# Shaping a minibinder for an Arthrobacter antitoxin

A tryptophan sits among leucines and acidic residues on the long tail of our target, a type II Phd/YefM family antitoxin from Arthrobacter. That tail and the helices before it form the site for a 68-residue minibinder.

The target: MSIVTHSRSATSSDLSRNPAQVFRAAEEGPVTITRRDGEPLTLVRSSTIEQEHDALRLAANLVAASLAPGEESFAERLLAPFPWLGFLPHEHRERFATEIVEVARACAAVSSFERLFVVLAEWRATAEAIAAGYTPDDQLDWLDDSETVADPRAGE

The starting binder: SKKVSAEEAKEYVIYLLKKSGLPDKEKVEKLAEQIVDIFAKNNKVEDGKIDIDELLHQARAIIRYLKQ

Predicted complex (target, then binder):
């Protein structure tokens, strides 16, 4: 079997002989580097490790907010770890609280947290726009068929 | 990341709004201009150039918010 292919593995000799190939593999996902004398090591993007640490911190914040005693709602408790929620209307803070729990649960089920950070970043970007002065126009009517929009270069 | 003029940035946001289902041409133009203007206020704009990836990230977040 290829030592770099779908197995996501390479030897230390492979790393020495063809580092570019091993680095390219590592950019696509974690690569196990096997050694004759020693525990295998994992070559992975630093951003992947940082994202996993951030996911753990986020999960801890959600658990702490869920378990805190008192009269505050879960959505209100989330203002402590995510103070930017204060720029959102109350109704949207409640939607955030519901969505972030549902996404976190789904992410945990598949052990992948990229979607959770995308959702969190999208909500934060909205709050930042409101903080910068965005005032929504409430006269917008959206169509449901968003995937059939014509190529703007052809018609614009 | 790619940098574009404000005029080109607006064209990308217009495309995104139409793709997302906003059919009213005048409202698309107005909202796209507003989104680009707010983004430019919040970010350092070098030589009148806008980072298109960052702009579109914020535009998608606003569109998602408005469709709720």
């Amino acid at each position: 079997m290829s030592i770099v292919t779908h197995s996501r593995s390479a030897t230390s000799s492979d790393l020495s002989r063809n580092p570019a190939q091993v680095f390219r593999a590592a950019e696509e996902g974690p690569v196990t580097i096997t050694r004759r004398d020693g525990e295998p090591l994992t070559l992975v993007r630093s951003s992947t490790i940082e994202q996993e640490h951030d996911a753990l911190r986020l999960a801890a914040n959600l658990v702490a907010a869920s378990l805190a005693p008192g009269e505050e709602s879960f959505a209100e408790r989330l203002l402590a770890p995510f103070p930017w929620l204060g720029f959102l209307p109350h109704e949207h803070r409640e939607r955030f609280a519901t969505e972030i729990v549902e996404v976190a649960r789904a992410c945990a089920a598949v052990s992948s947290f990229e979607r959770l950070f995308v959702v969190l970043a999208e909500w934060r970007a909205t709050a930042e726009a409101i903080a910068a002065g965005y005032t929504p126009d409430d006269q917008l009517d959206w169509l449901d068929d968003s995937e059939t929009v014509a190529d703007p270069r052809a018609g614009e | 990341s790619k940098k574009v003029s404000a005029e080109e940035a607006k064209e990308y946001v217009i495309y995104l709004l139409k793709k997302s289902g906003l059919p009213d041409k005048e409202k698309v133009e107005k909202l796209a201009e507003q989104i680009v203007d707010i983004f430019a206020k919040n970010n350092k704009v070098e030589d009148g150039k806008i980072d298109i990836d960052e702009l579109l990230h914020q535009a998608r977040a606003i569109i998602r918010y408005l469709k709720q």

All structures and binding effects here come from computational prediction, not measurement. Each step makes replacements in the baseline, the best design so far. Residues numbered up to 68 below are the binder's, and higher numbers are the target's.

## 1. What happens with larger rings on helix 3?

I63Y with Y65W gives a poorer predicted binder. In the baseline, Ile63 rests against the target's Trp142, while Tyr65 nestles among His92, Thr126, Ile130 and Pro136. The variant cannot be placed reliably on the target. Crowding is plausible, but either replacement could be responsible.

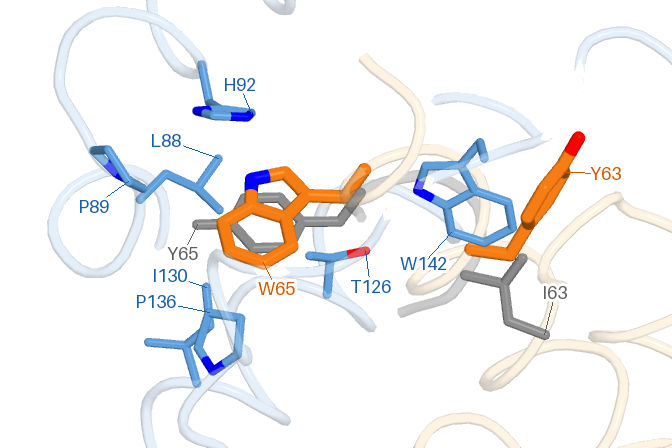
I63Y and Y65W near target His92, Thr126 and Trp142, with old side chains in gray, new ones in orange and target residues in blue. Here and below, any dashes link polar atoms that lie close in one sampled model; a bond that most other predictions lack is treated as absent in the text.

## 2. How does a more negative helix 3 fare?

The R64L and Y65E pair underperforms in silico, with no dependable pose. Arg64 forms salt bridges with the target's Glu99 and Glu122, which leucine cannot do. Glutamate at 65 also removes a packed ring and may be repelled by those acids.

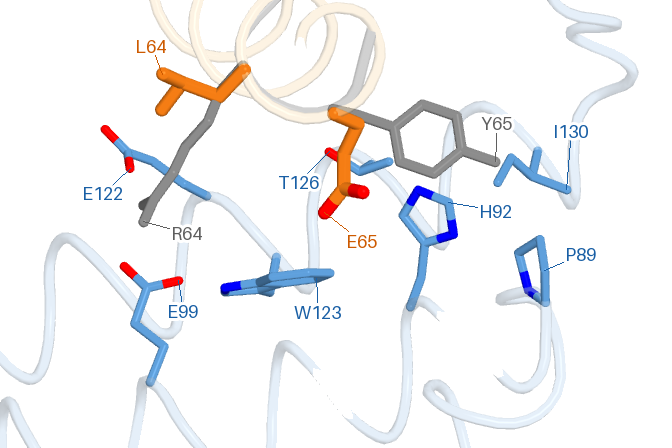
R64L and Y65E, overlaid on the baseline pose near target His92, Glu99 and Glu122.

## 3. What if one side chain shrinks and another grows?

L22V plus A61M makes a poorer predicted binder. The binder's loop residue Leu22 touches Leu140 and Trp142, and Ala61 on helix 3 lies against Glu122 and Ala125. Valine might fall short or methionine might crowd the target helix, but the variant's pose is too uncertain to tell.

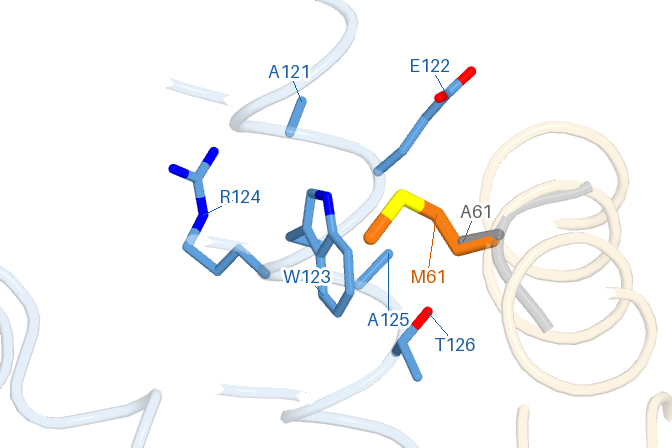
A61M, overlaid on the baseline pose beside target Glu122, Ala125 and Thr126.

## 4. Does an extra ring on helix 1 matter?

L16F performs about the same in silico and is not kept. Neither leucine nor phenylalanine makes steady contact with the target here, which probably explains the indifference.

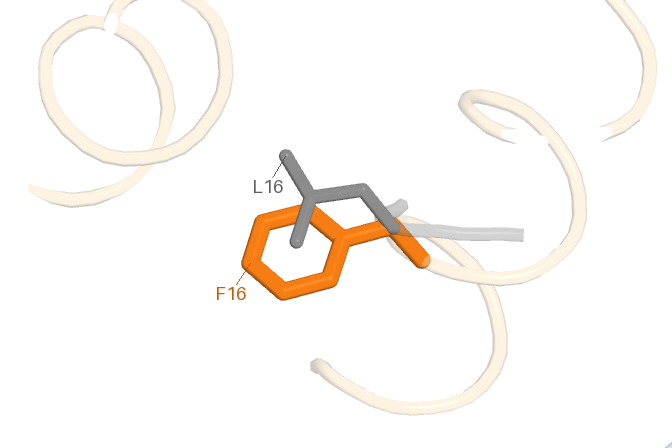
L16F, with no target residue close enough to draw.

## 5. What comes of shifting polarity between helices?

Together, L31Y and Q58L leave predicted binding essentially unchanged. On helix 2, Leu31 touches Tyr134, whereas tyrosine reaches Pro136 and Leu140 and hydrogen-bonds to Asp138. On helix 3, leucine settles against Ala125, which Gln58 only grazes. Packing lost at binder positions 61, 62 and 66 may offset these gains, and the baseline stands.

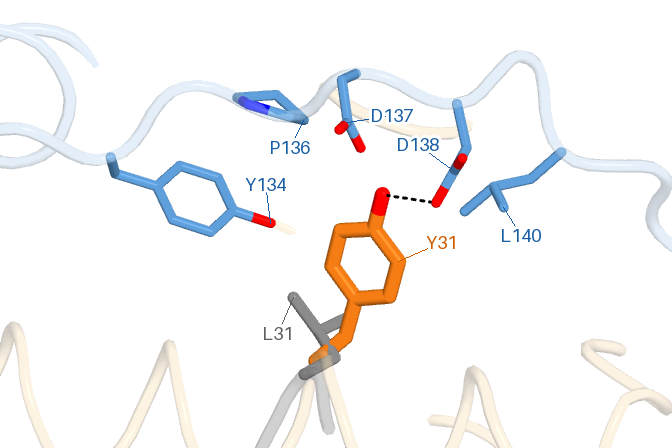
L31Y among target Tyr134, Pro136, Asp138 and Leu140.

## 6. How does the end of helix 3 respond to polar replacements?

With L66K and K67S, the design underperforms in silico and has no trustworthy pose. Leu66 normally meets Tyr134, Pro136 and Trp142, and Lys67 also leans on Trp142. A charge in this greasy patch could be costly, as could serine's short reach.

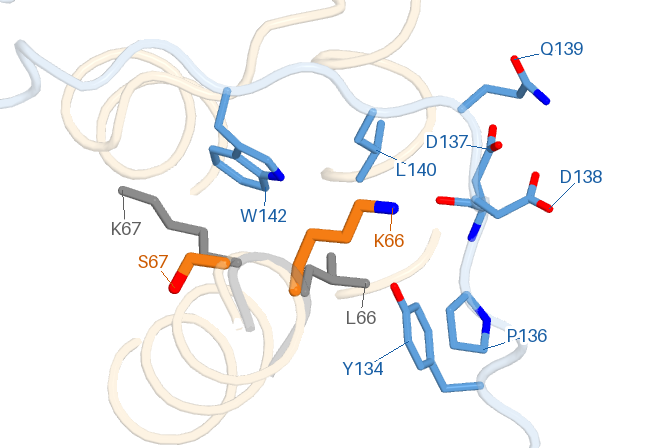
L66K and K67S, overlaid on the baseline pose near target Tyr134, Pro136 and Trp142.

## 7. Does moving a branch on helix 1 make a difference?

L17I is a far better predicted binder and becomes the baseline. Leu17 only brushes the target's Trp142, but isoleucine packs against it. The two side chains are the same size, so branching closer to the backbone seems to suit the fit against this ring.

Contacts shift elsewhere too. The binder's Ile38 gains Ala129 and Gly133, and Tyr65 hydrogen-bonds to His92, while helix 3 gives up some packing. The benefit may therefore extend beyond the tryptophan.

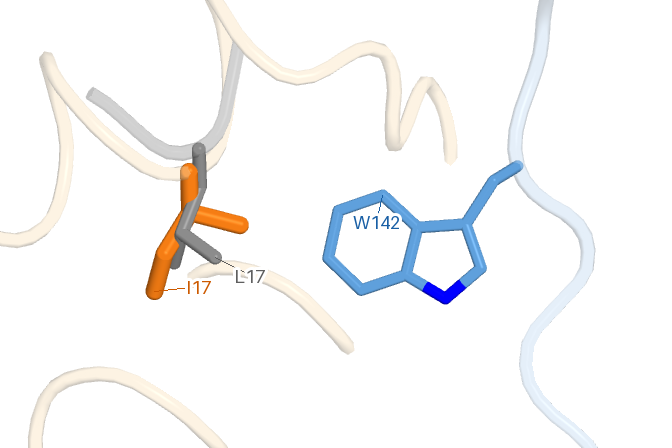
L17I beside target Trp142.

## 8. What do a loop isoleucine and a helix arginine bring?

P23I with Y65R underperforms badly in silico. Position 23 touches Leu143 either way. Arg65 forms salt bridges with Glu99 and Glu122 but lacks tyrosine's packing against His92 and Pro136. Charge pairing may be a poor substitute for that ring, although losing proline's rigidity could also contribute.

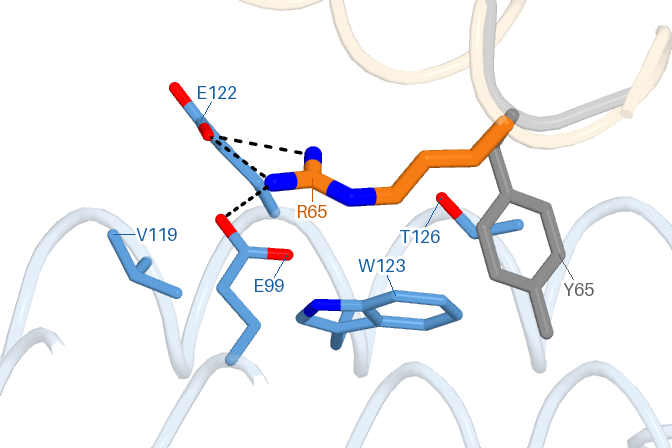
Y65R near target Glu99, Glu122 and Trp123, with the old binder overlaid on the new pose.

## 9. What about a smaller ring at position 65?

Y65H alone yields a much poorer predicted binder. Histidine keeps contact with Trp123 and Thr126, even hydrogen-bonding to the latter, but like arginine it no longer packs against His92 or Pro136. This isolated replacement suggests that tyrosine's span between target helix and tail matters.

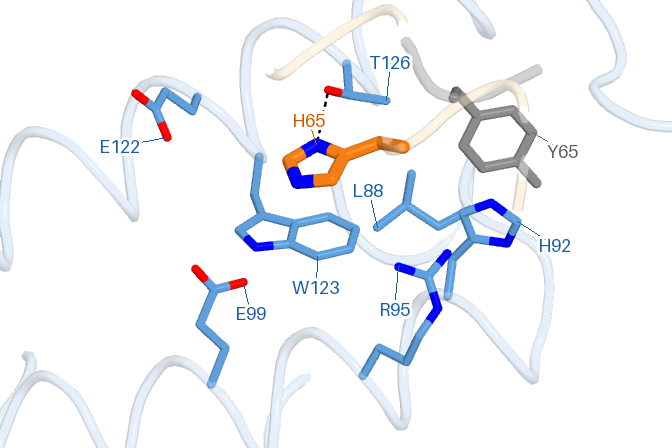
Y65H among target His92, Glu122, Trp123 and Thr126.

## 10. How does position 38 take to an aromatic?

I38Y underperforms by a wide margin in silico. From helix 2, Ile38 fits against Ala129, Ala132, Gly133 and Tyr134, where a target helix ends. Tyrosine may be the wrong shape for this surface, though no reliable pose emerges to check.

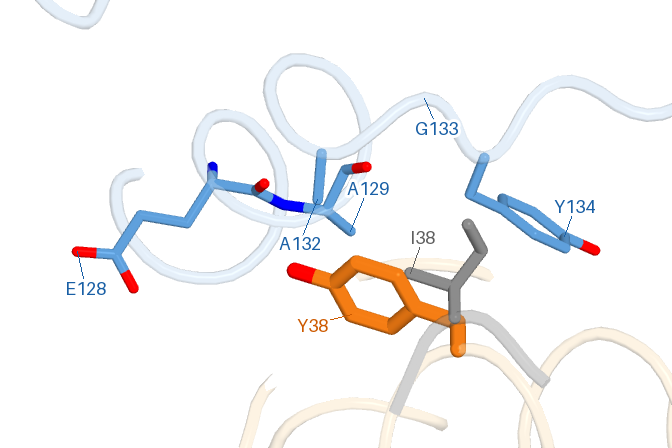
I38Y near target Ala129, Ala132, Gly133 and Tyr134.

## 11. And what does leucine do there?

I38L is also a far poorer predicted binder. Leucine retains Ala129, Ala132 and Tyr134 but misses Gly133, and the binder's Tyr65 loses its hydrogen bond to His92. These modest shifts hardly explain so large a drop. Taken with the tyrosine result, it suggests a preference for isoleucine's particular shape.

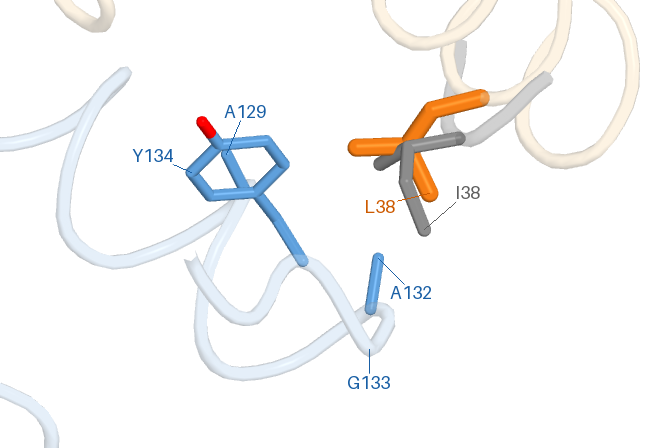
I38L beside target Ala129, Ala132, Gly133 and Tyr134.

## 12. What does a positive charge do at position 22?

L22R greatly underperforms in silico, leaving the binder's placement uncertain. Leu22 offers a compact hydrocarbon surface to the target's Leu140 and Trp142. A long, charged arginine is probably a poor match for those nonpolar partners, despite the acidic residues along the tail.

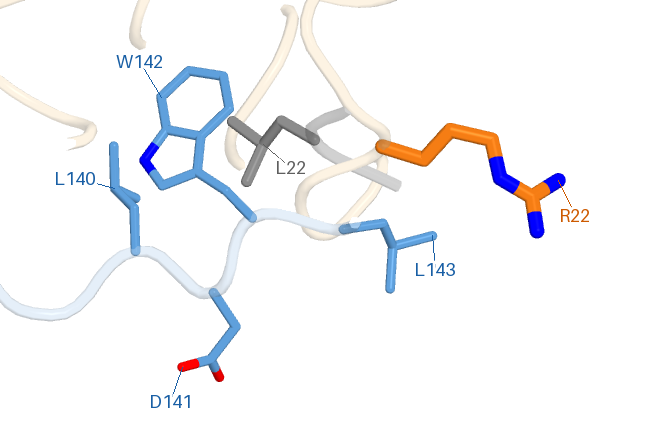
L22R, overlaid on the baseline pose near target Leu140, Asp141 and Trp142.

## 13. What follows from shortening side chains on helices 2 and 3?

Q34D with I63V outperforms the baseline in silico, and both are carried forward alongside L17I. Gln34 simply rests against Tyr134, while aspartate, a good acceptor for a tyrosine hydroxyl, adds a hydrogen bond. Val63 preserves isoleucine's contact with Trp142.

Meanwhile, the binder's Ile38 leaves Ala132, Gly133 and Tyr134 for Ala125 and Glu128, and Lys41 gains a salt bridge to Glu128. The new hydrogen bond is an appealing explanation, but neither replacement is tested alone.

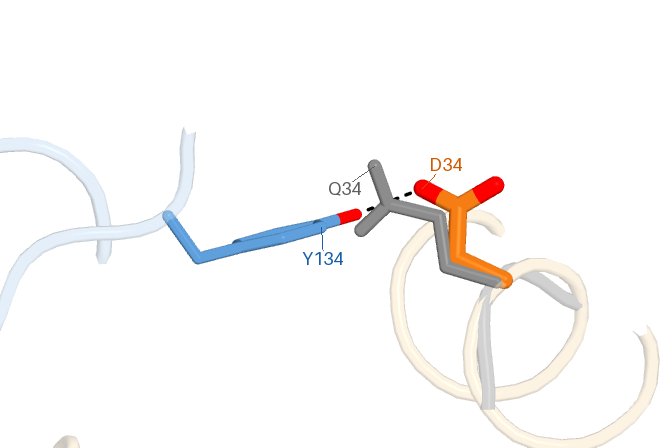
Q34D beside target Tyr134, with the old binder overlaid on the new pose.

## 14. How does lysine compare with the loop's proline?

P23K is a comparable predicted binder, so proline stays. Both residues lie against Leu143, suggesting that lysine's hydrocarbon stem can supply similar packing. A positive charge is tolerated here, unlike at neighboring position 22.

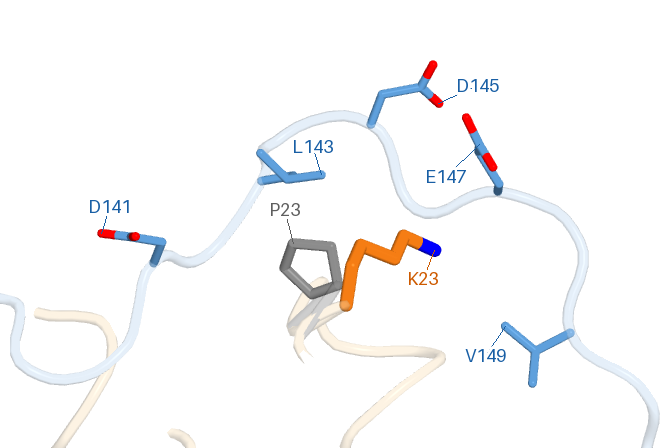
P23K near target Asp141, Leu143 and Asp145.

## 15. What if a negative charge moves from the loop to helix 3?

D24N and Q58E roughly match the baseline in silico and are not adopted. Position 24 has no lasting target contact in either form. Glu58 meets Ala121 and Ala125 just as the similarly shaped glutamine does. A new hydrogen bond from the binder's Asn42 to Arg124 brings no evident net benefit.

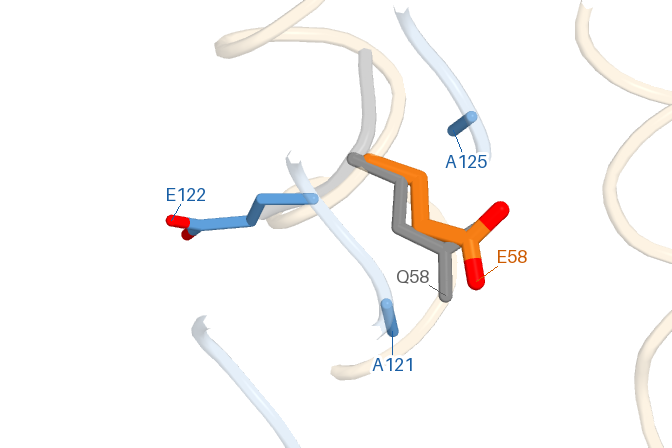
Q58E beside target Ala121, Glu122 and Ala125.

## 16. How do longer side chains fare around the target's Tyr134?

Combining D34E and L66M produces a much poorer predicted binder. Glu34 still touches Tyr134 but lacks aspartate's hydrogen bond. Met66 keeps Leu140 while dropping leucine's contacts with Tyr134 and Thr135, and the binder's Lys27 loses its hydrogen bond to the Gln139 backbone. Either flexible side chain may loosen the fit, even though each keeps its chemical class.

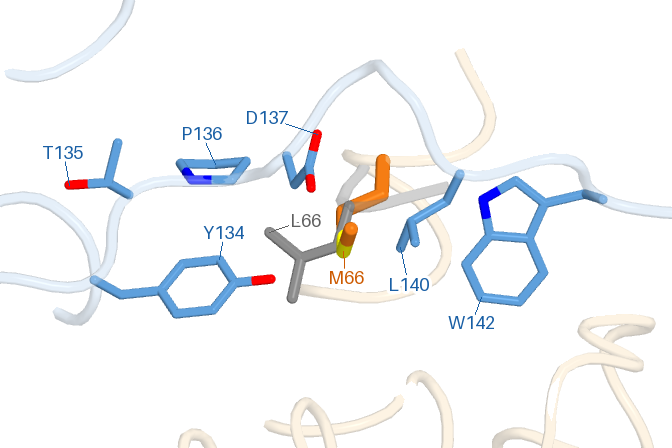
L66M among target Tyr134, Thr135, Leu140 and Trp142.

## What this target wants

The best design overall carries L17I, Q34D and I63V. It is a far better predicted binder than the start, with a confidently modelled interface.

Its sequence: SKKVSAEEAKEYVIYLIKKSGLPDKEKVEKLAEDIVDIFAKNNKVEDGKIDIDELLHQARAIVRYLKQ

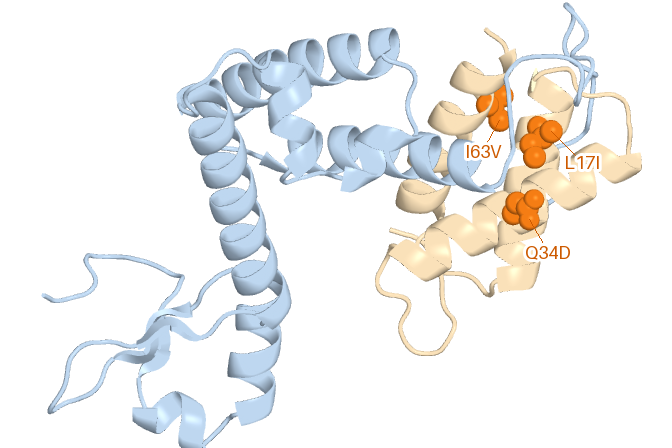
The final complex, with the target in pale blue, the binder in pale orange and side chains that differ from the start as orange spheres.

The predictions favor a well-fitted nonpolar surface around the target's Trp142. Isoleucine at binder position 17 is the clearest gain, joined there by Leu22, Leu31 and Val63. Next door, the binder's Gly21 holds Leu143 through a backbone hydrogen bond, though no step tests its importance.

Around the target's Tyr134, they favor a short hydrogen-bond acceptor at 34 and leucine at 66, with the caveat that both lessons come from paired replacements. Against the target's helices, single replacements give firmer support to isoleucine at 38 and tyrosine at 65.

Binder positions 16, 23, 24, 31 and 58 tolerate some variation. The predictions discourage arginine at 22, leucine or tyrosine at 38, and replacing Tyr65, even in exchange for new polar contacts. At this site, the exact shape of a side chain appears to count as much as its chemistry.